# A minibinder against a Methanobrevibacter helix-turn-helix regulator

The target is a helix-turn-helix transcriptional regulator from Methanobrevibacter, or possibly one domain of it.

Target sequence: MALEEKLYGNQFERNIVGSAIKSISNKWTFYILKDLFLGKKRFTQFQENRPNLDNKSLSRCLKSMENNNLIEKKINNHETEYFLTSKGMKLNKILYELIIFALDTHDGDFYTNEEIMFIKETYIDILNL

The binder is a 67-residue helical minibinder.

Starting sequence: MRSFEENRERFLRKLAELAKDIKDDDELYEVVERFYSGLGFDPSDVGETPEELVRKAFERVKEIIAE

Computed backbone of the complex, before any changes:
């Protein structure tokens, strides 16, 4: 057991692209990242307006993000609060490109070009780009 | 990192600047709803943003425009 775990662990460490992909693989990860950049920090804030995000799913996502060193938790006045780490903050550029992808590939004329620029500028500000 | 309240206020002030020339309340509400609940500051991922939250944002934008 120990030798096999060492060998597989070493191989996983060498596969840095796969490791990065794995660290963001929970389906809620980018939703929670967006919330964190907006300044949300509490469990109930992450569930706001998300009827399909139950307690178990959110707990698993937050634990996964913590295990991957994207977030850390702190206890303030008996409440658990979640914050981006230095590593987690570096996902700001990826989140921005996901937003750009969504804006560039949307169907129809929901937003004017001016409104698209407004959305882009807003996220540059929120994501500290 | 700014607080959620700070980010919300900064967002609403930017939205007010974009929408400052809109005089019709129904048109302004539609713009605020679109940005606040869709791709804006606090979008729902799978459901609707509560109307009360959108209305609060709308009223704040009106206050800012009137400053």
């Amino acid at each position: 057991m120990a030798l096999e775990e060492k060998l597989y662990g070493n191989q996983f460490e060498r596969n840095i692209v796969g490791s990065a992909i794995k660290s963001i693989s929970n389906k809620w990860t980018f939703y929670i990242l967006k919330d964190l950049f907006l300044g949300k920090k509490r469990f109930t804030q992450f569930q706001e307006n998300r009827p399909n995000l139950d307690n178990k799913s959110l707990s698993r996502c937050l634990k996964s993000m913590e295990n991957n060193n994207l977030i850390e938790k702190k206890i303030n006045n008996h409440e658990t609060e979640y914050f981006l780490t230095s590593k987690g903050m570096k996902l700001n550029k990826i989140l921005y490109e996901l937003i750009i992808f969504a804006l560039d590939t949307h169907d129809g004329d929901f937003y004017t070009n001016e409104e698209i620029m407004f959305i882009k500028e807003t996220y540059i500000d929120i994501l500290n780009l | 990192m700014r607080s959620f309240e700070e980010n919300r206020e900064r967002f609403l002030r930017k939205l007010a600047e974009l929408a400052k020339d809109i005089k019709d309340d129904d048109e302004l509400y539609e713009v605020v709803e679109r940005f606040y609940s869709g791709l804006g500051f606090d979008p729902s991922d799978v459901g609707e943003t509560p109307e009360e939250l959108v209305r609060k944002a709308f009223e704040r934008v009106k206050e800012i425009i009137a400053e």

The site includes a target helix running from Glu114 to Ile126, where acidic and hydrophobic side chains mingle, and a neighboring target stretch from Lys34 to Pro51. The binder faces them with its N-terminus, its first two helices and the loop after helix 2. All structures and outcomes here come from computation, and no affinity has been measured.

Each round makes one replacement in the incumbent, the best binder so far, beginning with the starting design.

## The end of helix 1, the loop and helix 3

Round 1. Following L18P, the binder is predicted to hold the target about as tightly as the incumbent does. Binder Leu18, in helix 1, rests against target Glu114 and Phe118, whereas proline finds no lasting partner. Binder Leu39 meanwhile gains a backbone hydrogen bond to target Lys34 and packing against target Tyr123, which may offset the loss. Leu18 stays.

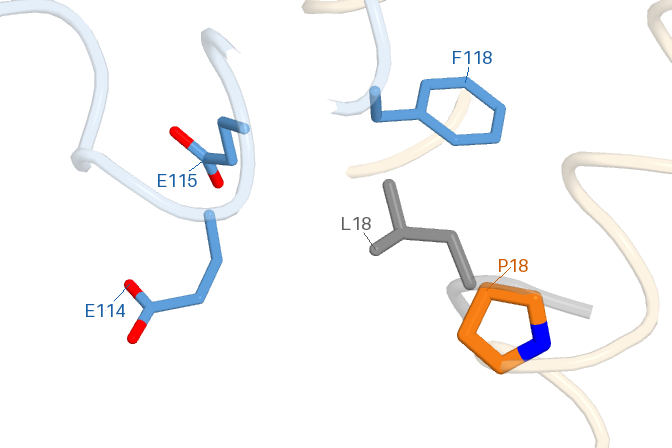
L18P near target Glu114, Glu115 and Phe118, with the old side chain gray, the new one orange and target residues blue. Dashes in these pictures mark polar contacts in a single prediction; a bond that most other predictions lack is treated as absent in the text.

Round 2. Carrying F41I, the binder is expected to attach with much the same firmness. Phe41, in the binder loop, lies against target Leu38 and Ile126. The smaller isoleucine only grazes these and target Lys40, while binder Leu39 picks up packing against target Tyr123. The ring seems dispensable in this setting, but the replacement is not kept.

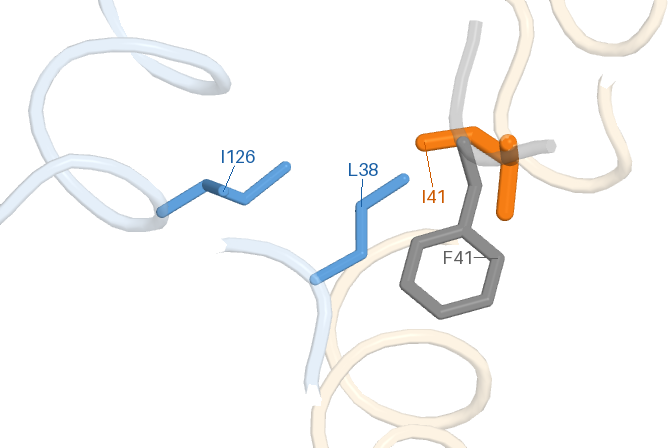
F41I with target Leu38 and Ile126.

Round 3. With L53D, predicted binding stays roughly put. Binder Leu53, in helix 3, only brushes target Asn49, and aspartate does likewise. The salt bridge from binder Asp42 to target Lys40 disappears at no evident cost, suggesting that it contributes little. The incumbent stands.

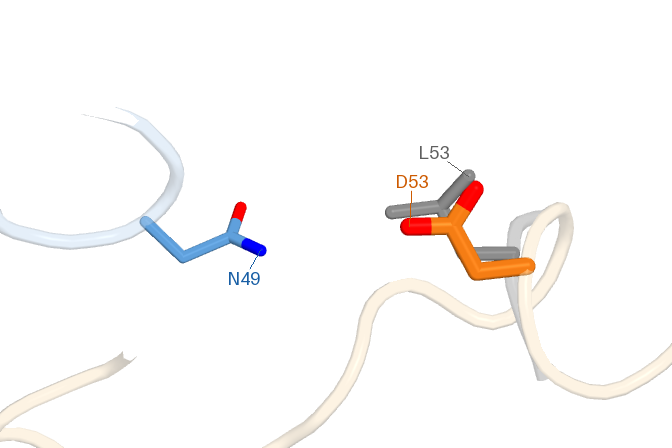
L53D with target Asn49.

## Position 7 and the loop after helix 2

Round 4. Following N7F, the design is predicted to bind less tightly. Binder Asn7, in helix 1, hydrogen-bonds to the backbone of target Leu38. Phenylalanine settles against target Leu38 and Ile126, but its ring cannot supply that bond. A new backbone hydrogen bond from binder Leu39 to target Lys34 apparently fails to compensate, and Asn7 stays.

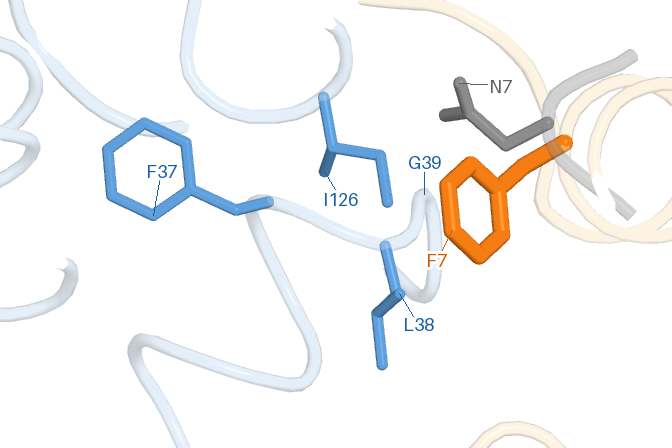
N7F with target Phe37, Leu38, Gly39 and Ile126.

Round 5. Carrying P43E, the modelled binder attaches about as firmly as before. Pro43, in the binder loop, leans on target Lys34. Glutamate forms salt bridges with target Lys34 and Arg50, and binder Asp42 adds a backbone hydrogen bond to target Asn49. The new carboxylate also lies near target Asp35, so repulsion may cancel the gains. The replacement is set aside.

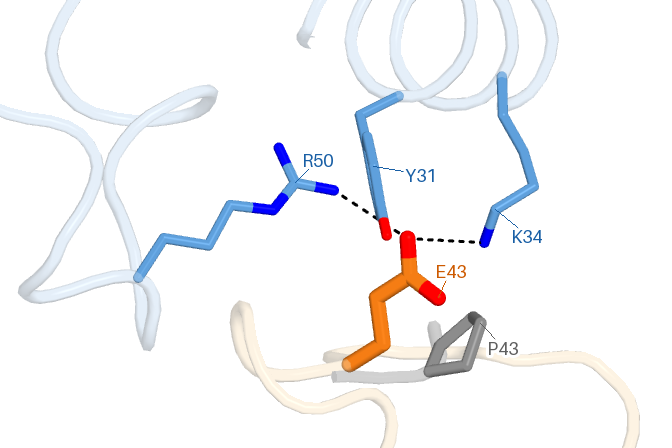
P43E with target Tyr31, Lys34 and Arg50.

Round 6. With N7D, computed binding goes down. Aspartate is nearly the shape of asparagine, yet it loses the bond to the target Leu38 backbone and only skims target Phe37, Leu38 and Gly39. The likely difference is the amide NH2, which can donate a hydrogen bond to a backbone carbonyl as a carboxylate cannot. The binder keeps Asn7.

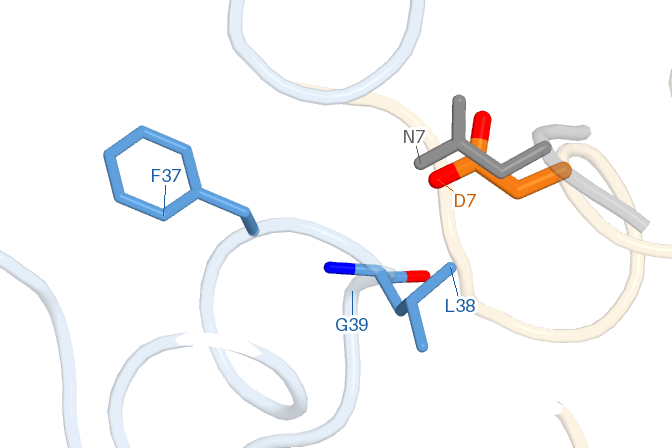
N7D with target Phe37, Leu38 and Gly39.

Round 7. Following N7L, the binder is expected to hold the target less tightly. Leucine gives up the bond to the target Leu38 backbone and lies against target Asp125. The pose shifts, parting binder Met1 from target Phe37, binder Phe4 from target Lys40, and binder Leu39 from target Ile119. This suggests that the asparagine helps position the whole binder, and it is retained.

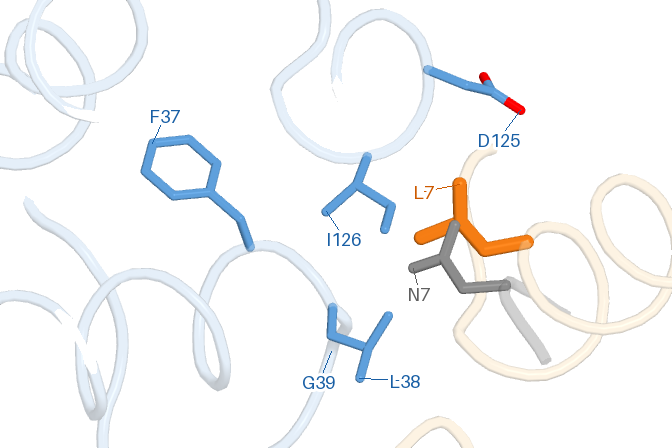
N7L with target Phe37, Leu38, Gly39, Asp125 and Ile126.

Round 8. Carrying G47N, the binder is predicted to attach with roughly equal firmness. Neither residue at this loop position keeps a contact with the target. Elsewhere, binder Leu39 moves its packing from target Ile119 to Tyr123, and binder Gly40 gains a backbone hydrogen bond to target Lys40. Binder Asp45 and Pro50 leave target Trp28 and Asn49, respectively. These changes appear to balance, and the glycine stays.

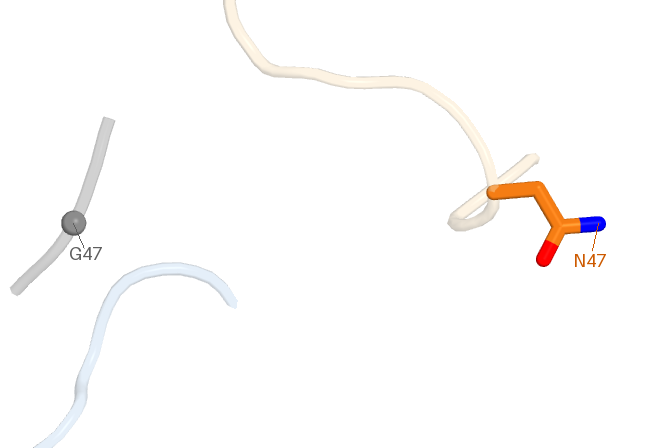
G47N, with the old binder overlaid on the new pose and no target residue near enough to draw.

Round 9. With V46L, modelled binding stays about level. Val46, in the binder loop, touches target Pro51, while the longer leucine has no consistent partner. Binder Asp45 also leaves target Trp28, and binder Leu39 gains packing against target Tyr123. This end of the loop seems to bear little load, and the starting design remains the incumbent.

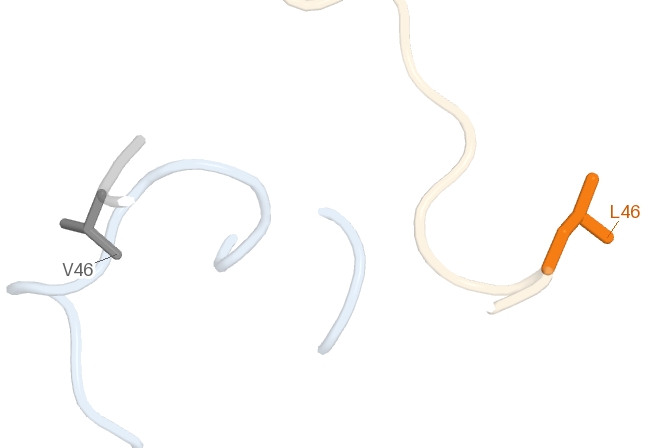
V46L, with the old binder overlaid on the new pose and no target residue within drawing range.

## The end of helix 2

Round 10. Following L39F, the design is predicted to bind more tightly. Binder Leu39 contacts target Tyr111 and Ile119 and makes a backbone hydrogen bond to target Tyr123. Phenylalanine nestles against target Ile119, Thr122 and Tyr123, with its backbone bond going to target Lys34. The broad ring plausibly covers this largely hydrophobic face of the target helix better than leucine does.

The adjoining loop changes partners too. Binder Gly40 gains a backbone hydrogen bond to target Lys40, which loses its salt bridge with binder Asp42. Binder Asp45 trades contact with target Trp28 for a salt bridge to target Arg42, and binder Pro50 leaves target Asn49. The L39F design becomes the incumbent.

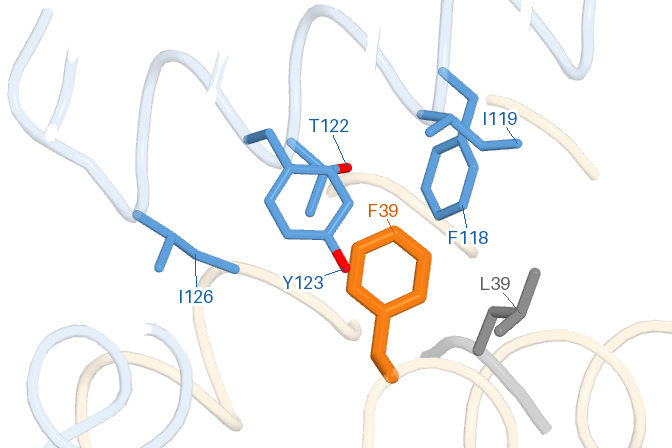
L39F with target Phe118, Ile119, Thr122, Tyr123 and Ile126, the old binder overlaid on the new pose.

## The N-terminus and helix 1

Round 11. Carrying R2S, the binder is expected to attach far less firmly. Arg2, in the binder's N-terminal loop, holds target Asp125 through both a salt bridge and a hydrogen bond to its backbone. Serine, short and uncharged, keeps no contact, and binder Arg34 also slips off target Tyr111. Both reach and positive charge probably matter here, and Arg2 stays.

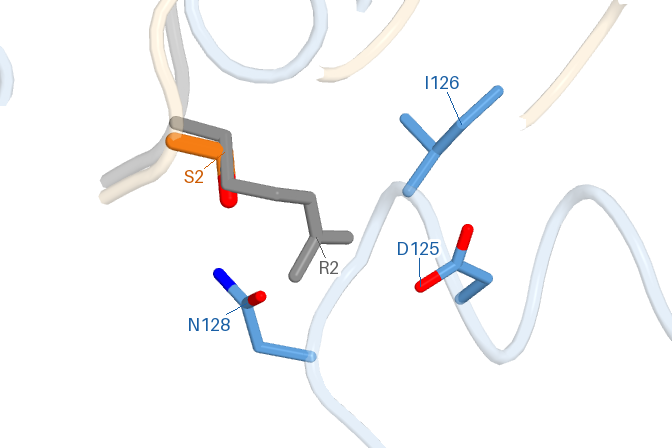
R2S with target Asp125, Ile126 and Asn128.

Round 12. With L15Y, predicted binding goes down. Leucine and tyrosine at this helix 1 position both meet target Phe118, so the visible differences lie elsewhere. Binder Arg2 and Asn7 lose hydrogen bonds to the backbones of target Asp125 and Phe37, respectively, and binder Lys14 leaves target Asp125. Binder Arg34, Phe39 and Asp45 gain contacts, but the bulkier ring may nudge helix 1 out of place. The leucine is retained.

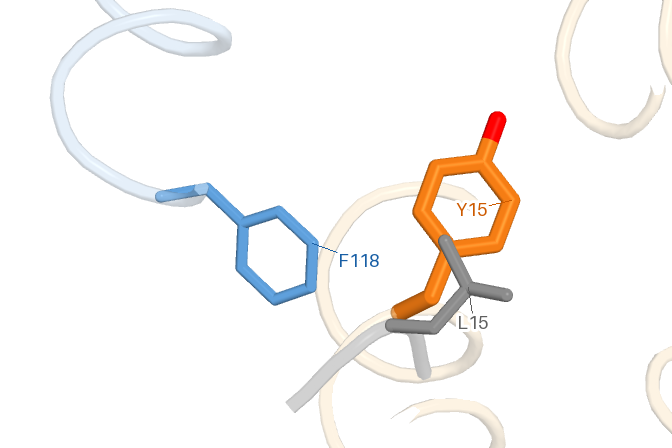
L15Y with target Phe118.

Round 13. Following N7Y, the modelled binder holds the target far less tightly. In this incumbent, binder Asn7 bonds to the backbones of target Phe37 and Leu38. Tyrosine exchanges those bonds for packing against target Leu38 and Ile126, and hydrogen bonds from binder Arg2 and Gly40 also vanish. Gains elsewhere, including a salt bridge from binder Lys14 to target Asp125, do not make up for it. The position appears to need a compact hydrogen-bond donor, and Asn7 stays.

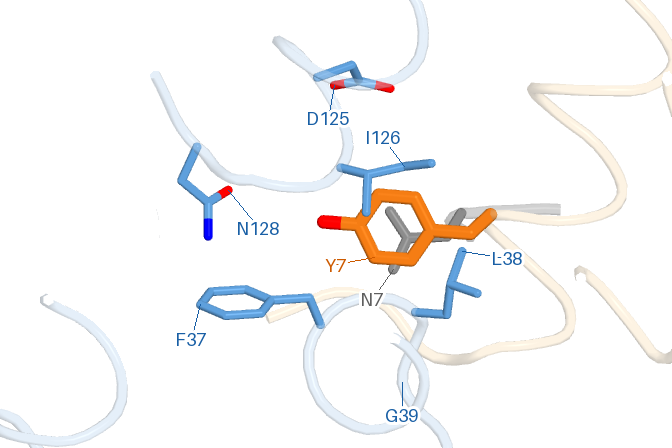
N7Y with target Phe37, Leu38, Gly39, Asp125, Ile126 and Asn128.

Round 14. Carrying K14I, the binder is predicted to attach less firmly. Binder Lys14, in helix 1, lies along target Phe118 and Asp125. Isoleucine touches both, plus target Glu121, but offers these acidic neighbors no positive charge. Binder Asn7 gains packing against target Leu38, while binder Phe39 loses target Ile119. Either the missing charge or the lost packing could be responsible, and the lysine stays.

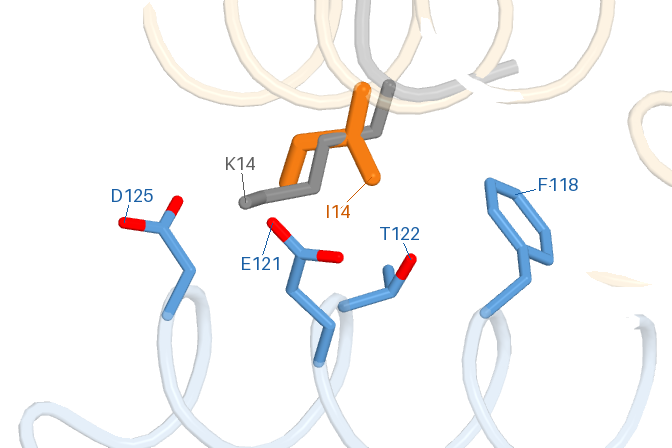
K14I with target Phe118, Glu121, Thr122 and Asp125.

Round 15. With L18D, computed binding drops. Binder Leu18 here spans target Glu114, Glu115 and Phe118. Aspartate keeps only Phe118 and brings negative charge near target Glu121. Binder Lys14 swings from target Asp125 to Glu121, and binder Asp42 loses its hydrogen bond to target Asn49. Since the starting design tolerates proline here, charge repulsion is a likelier cause than lost packing alone. The incumbent stands.

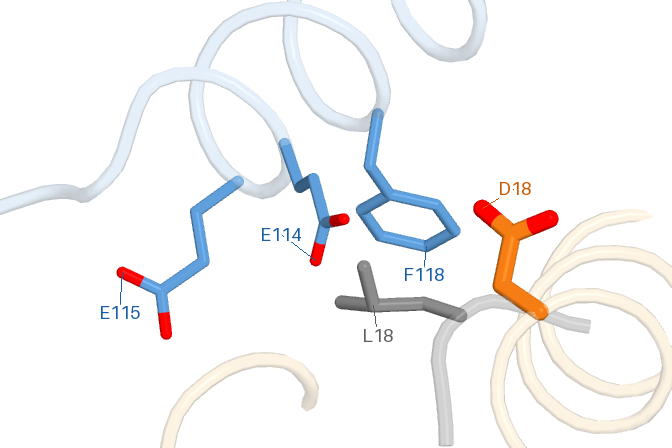
L18D with target Glu114, Glu115 and Phe118.

## Helix 2 and the adjoining loop

Round 16. Following D42L, the design is expected to bind more tightly. Asp42, in the binder loop, hydrogen-bonds to target Asn49, whereas leucine rests against target Glu48. The aspartate sits near that glutamate in the starting design, so removing its charge may ease repulsion while adding nonpolar contact. Binder Phe39 also reaches target Phe118, although binder Arg34 lets go of target Phe110 and Tyr111. The incumbent is now L39F/D42L.

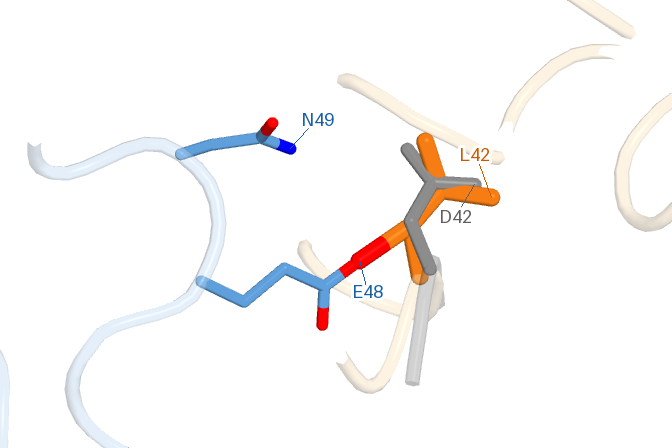
D42L with target Glu48 and Asn49.

Round 17. Carrying F35R, the binder is predicted to attach far less firmly. Binder Phe35, in helix 2, sits among target Tyr111, Glu115, Phe118 and Ile119. Arginine retains Glu115 and Phe118, even forming a salt bridge with the glutamate, but loses the others. Binder Phe39 also comes away from target Phe118 and Ile119 while gaining Ile126. An ion pair seems a poor substitute for this hydrophobic cluster, and Phe35 stays.

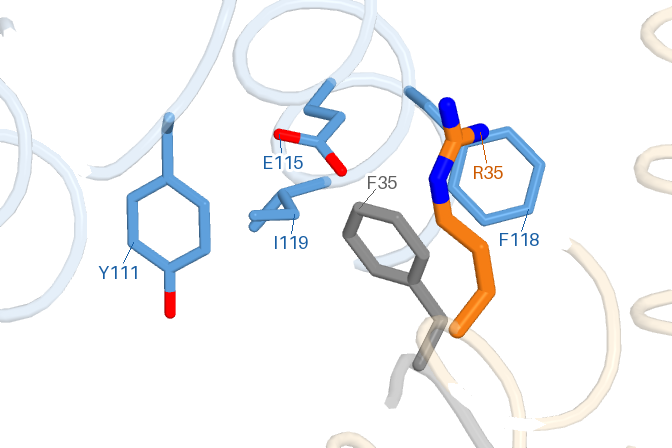
F35R with target Tyr111, Glu115, Phe118 and Ile119.

Round 18. With P43T, modelled binding goes up. In this incumbent, binder Pro43 only grazes target Gln45 and Glu48. Threonine leans on target Lys40 and hydrogen-bonds to target Glu48, a pairing that plausibly suits a side chain with both a methyl and a hydroxyl. Binder Leu42 gains a backbone hydrogen bond to target Asn49, and binder Arg2 and Phe39 add packing against target Asp125 and Ile126, respectively. The incumbent becomes L39F/D42L/P43T.

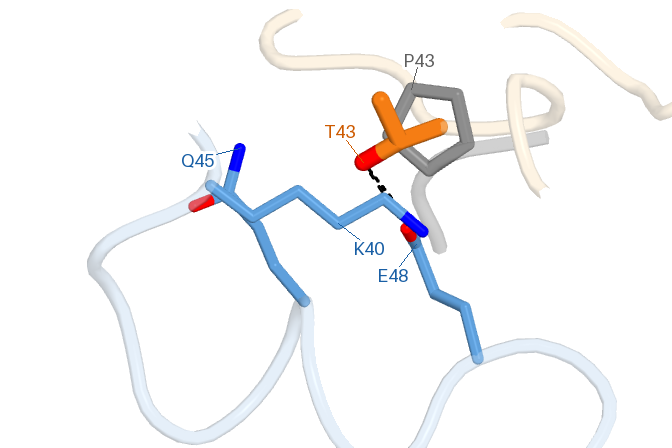
P43T with target Lys40, Gln45 and Glu48.

Round 19. Following S37R, the design is predicted to bind about as tightly as the incumbent. Neither serine nor arginine at this helix 2 position keeps a contact with the target, so the added length and charge presumably have nothing to act on. The serine stays.

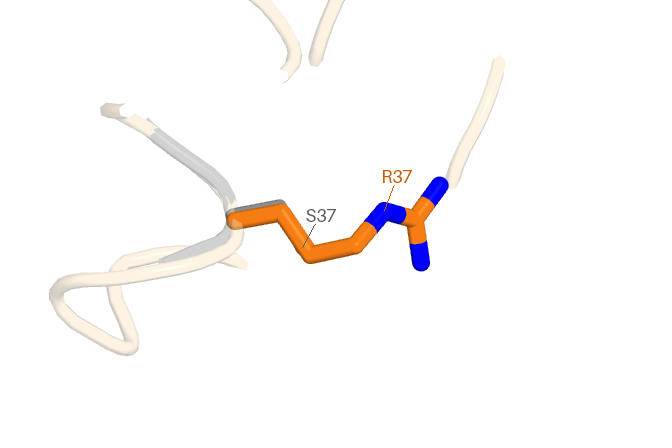
S37R, with no target residue close enough to show.

## The whole interface

The best design overall carries L39F/D42L/P43T. It ranks far above the starting design in predicted binding, and its interface is modelled with confidence.

Final sequence: MRSFEENRERFLRKLAELAKDIKDDDELYEVVERFYSGFGFLTSDVGETPEELVRKAFERVKEIIAE

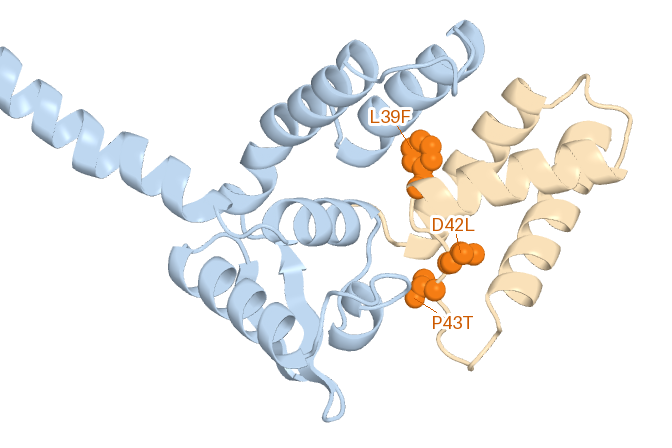
The final complex, with the target pale blue, the binder pale orange and the side chains of L39F/D42L/P43T as orange spheres.

## What this target wants from a binder

The predictions favor a hydrophobic center against the target helix bearing Phe118, Ile119, Thr122, Tyr123 and Ile126. Binder Phe35 and Phe39 supply aromatic rings from helix 2, while binder Phe11, Leu15 and Leu18 gather around target Phe118 from helix 1.

Around that center, they favor specific polar side chains: a long, positive arginine at binder position 2 for target Asp125, a compact asparagine at position 7 for the backbone of target Phe37 and Leu38, and lysine over isoleucine at position 14. In the binder loop, they prefer nonpolar Leu42 and, alongside it, hydrogen-bonding Thr43, both facing target Glu48. Binder positions 37, 41, 46, 47 and 53 are largely indifferent to the one replacement tried at each.

The predictions argue against hydrophobic, aromatic or acidic replacements at binder position 7, a short neutral residue at 2, a bulky tyrosine at 15, negative charge at 18 and arginine at 35. A new salt bridge is no guarantee of better predicted binding, particularly when it sits beside a like charge or displaces hydrophobic packing.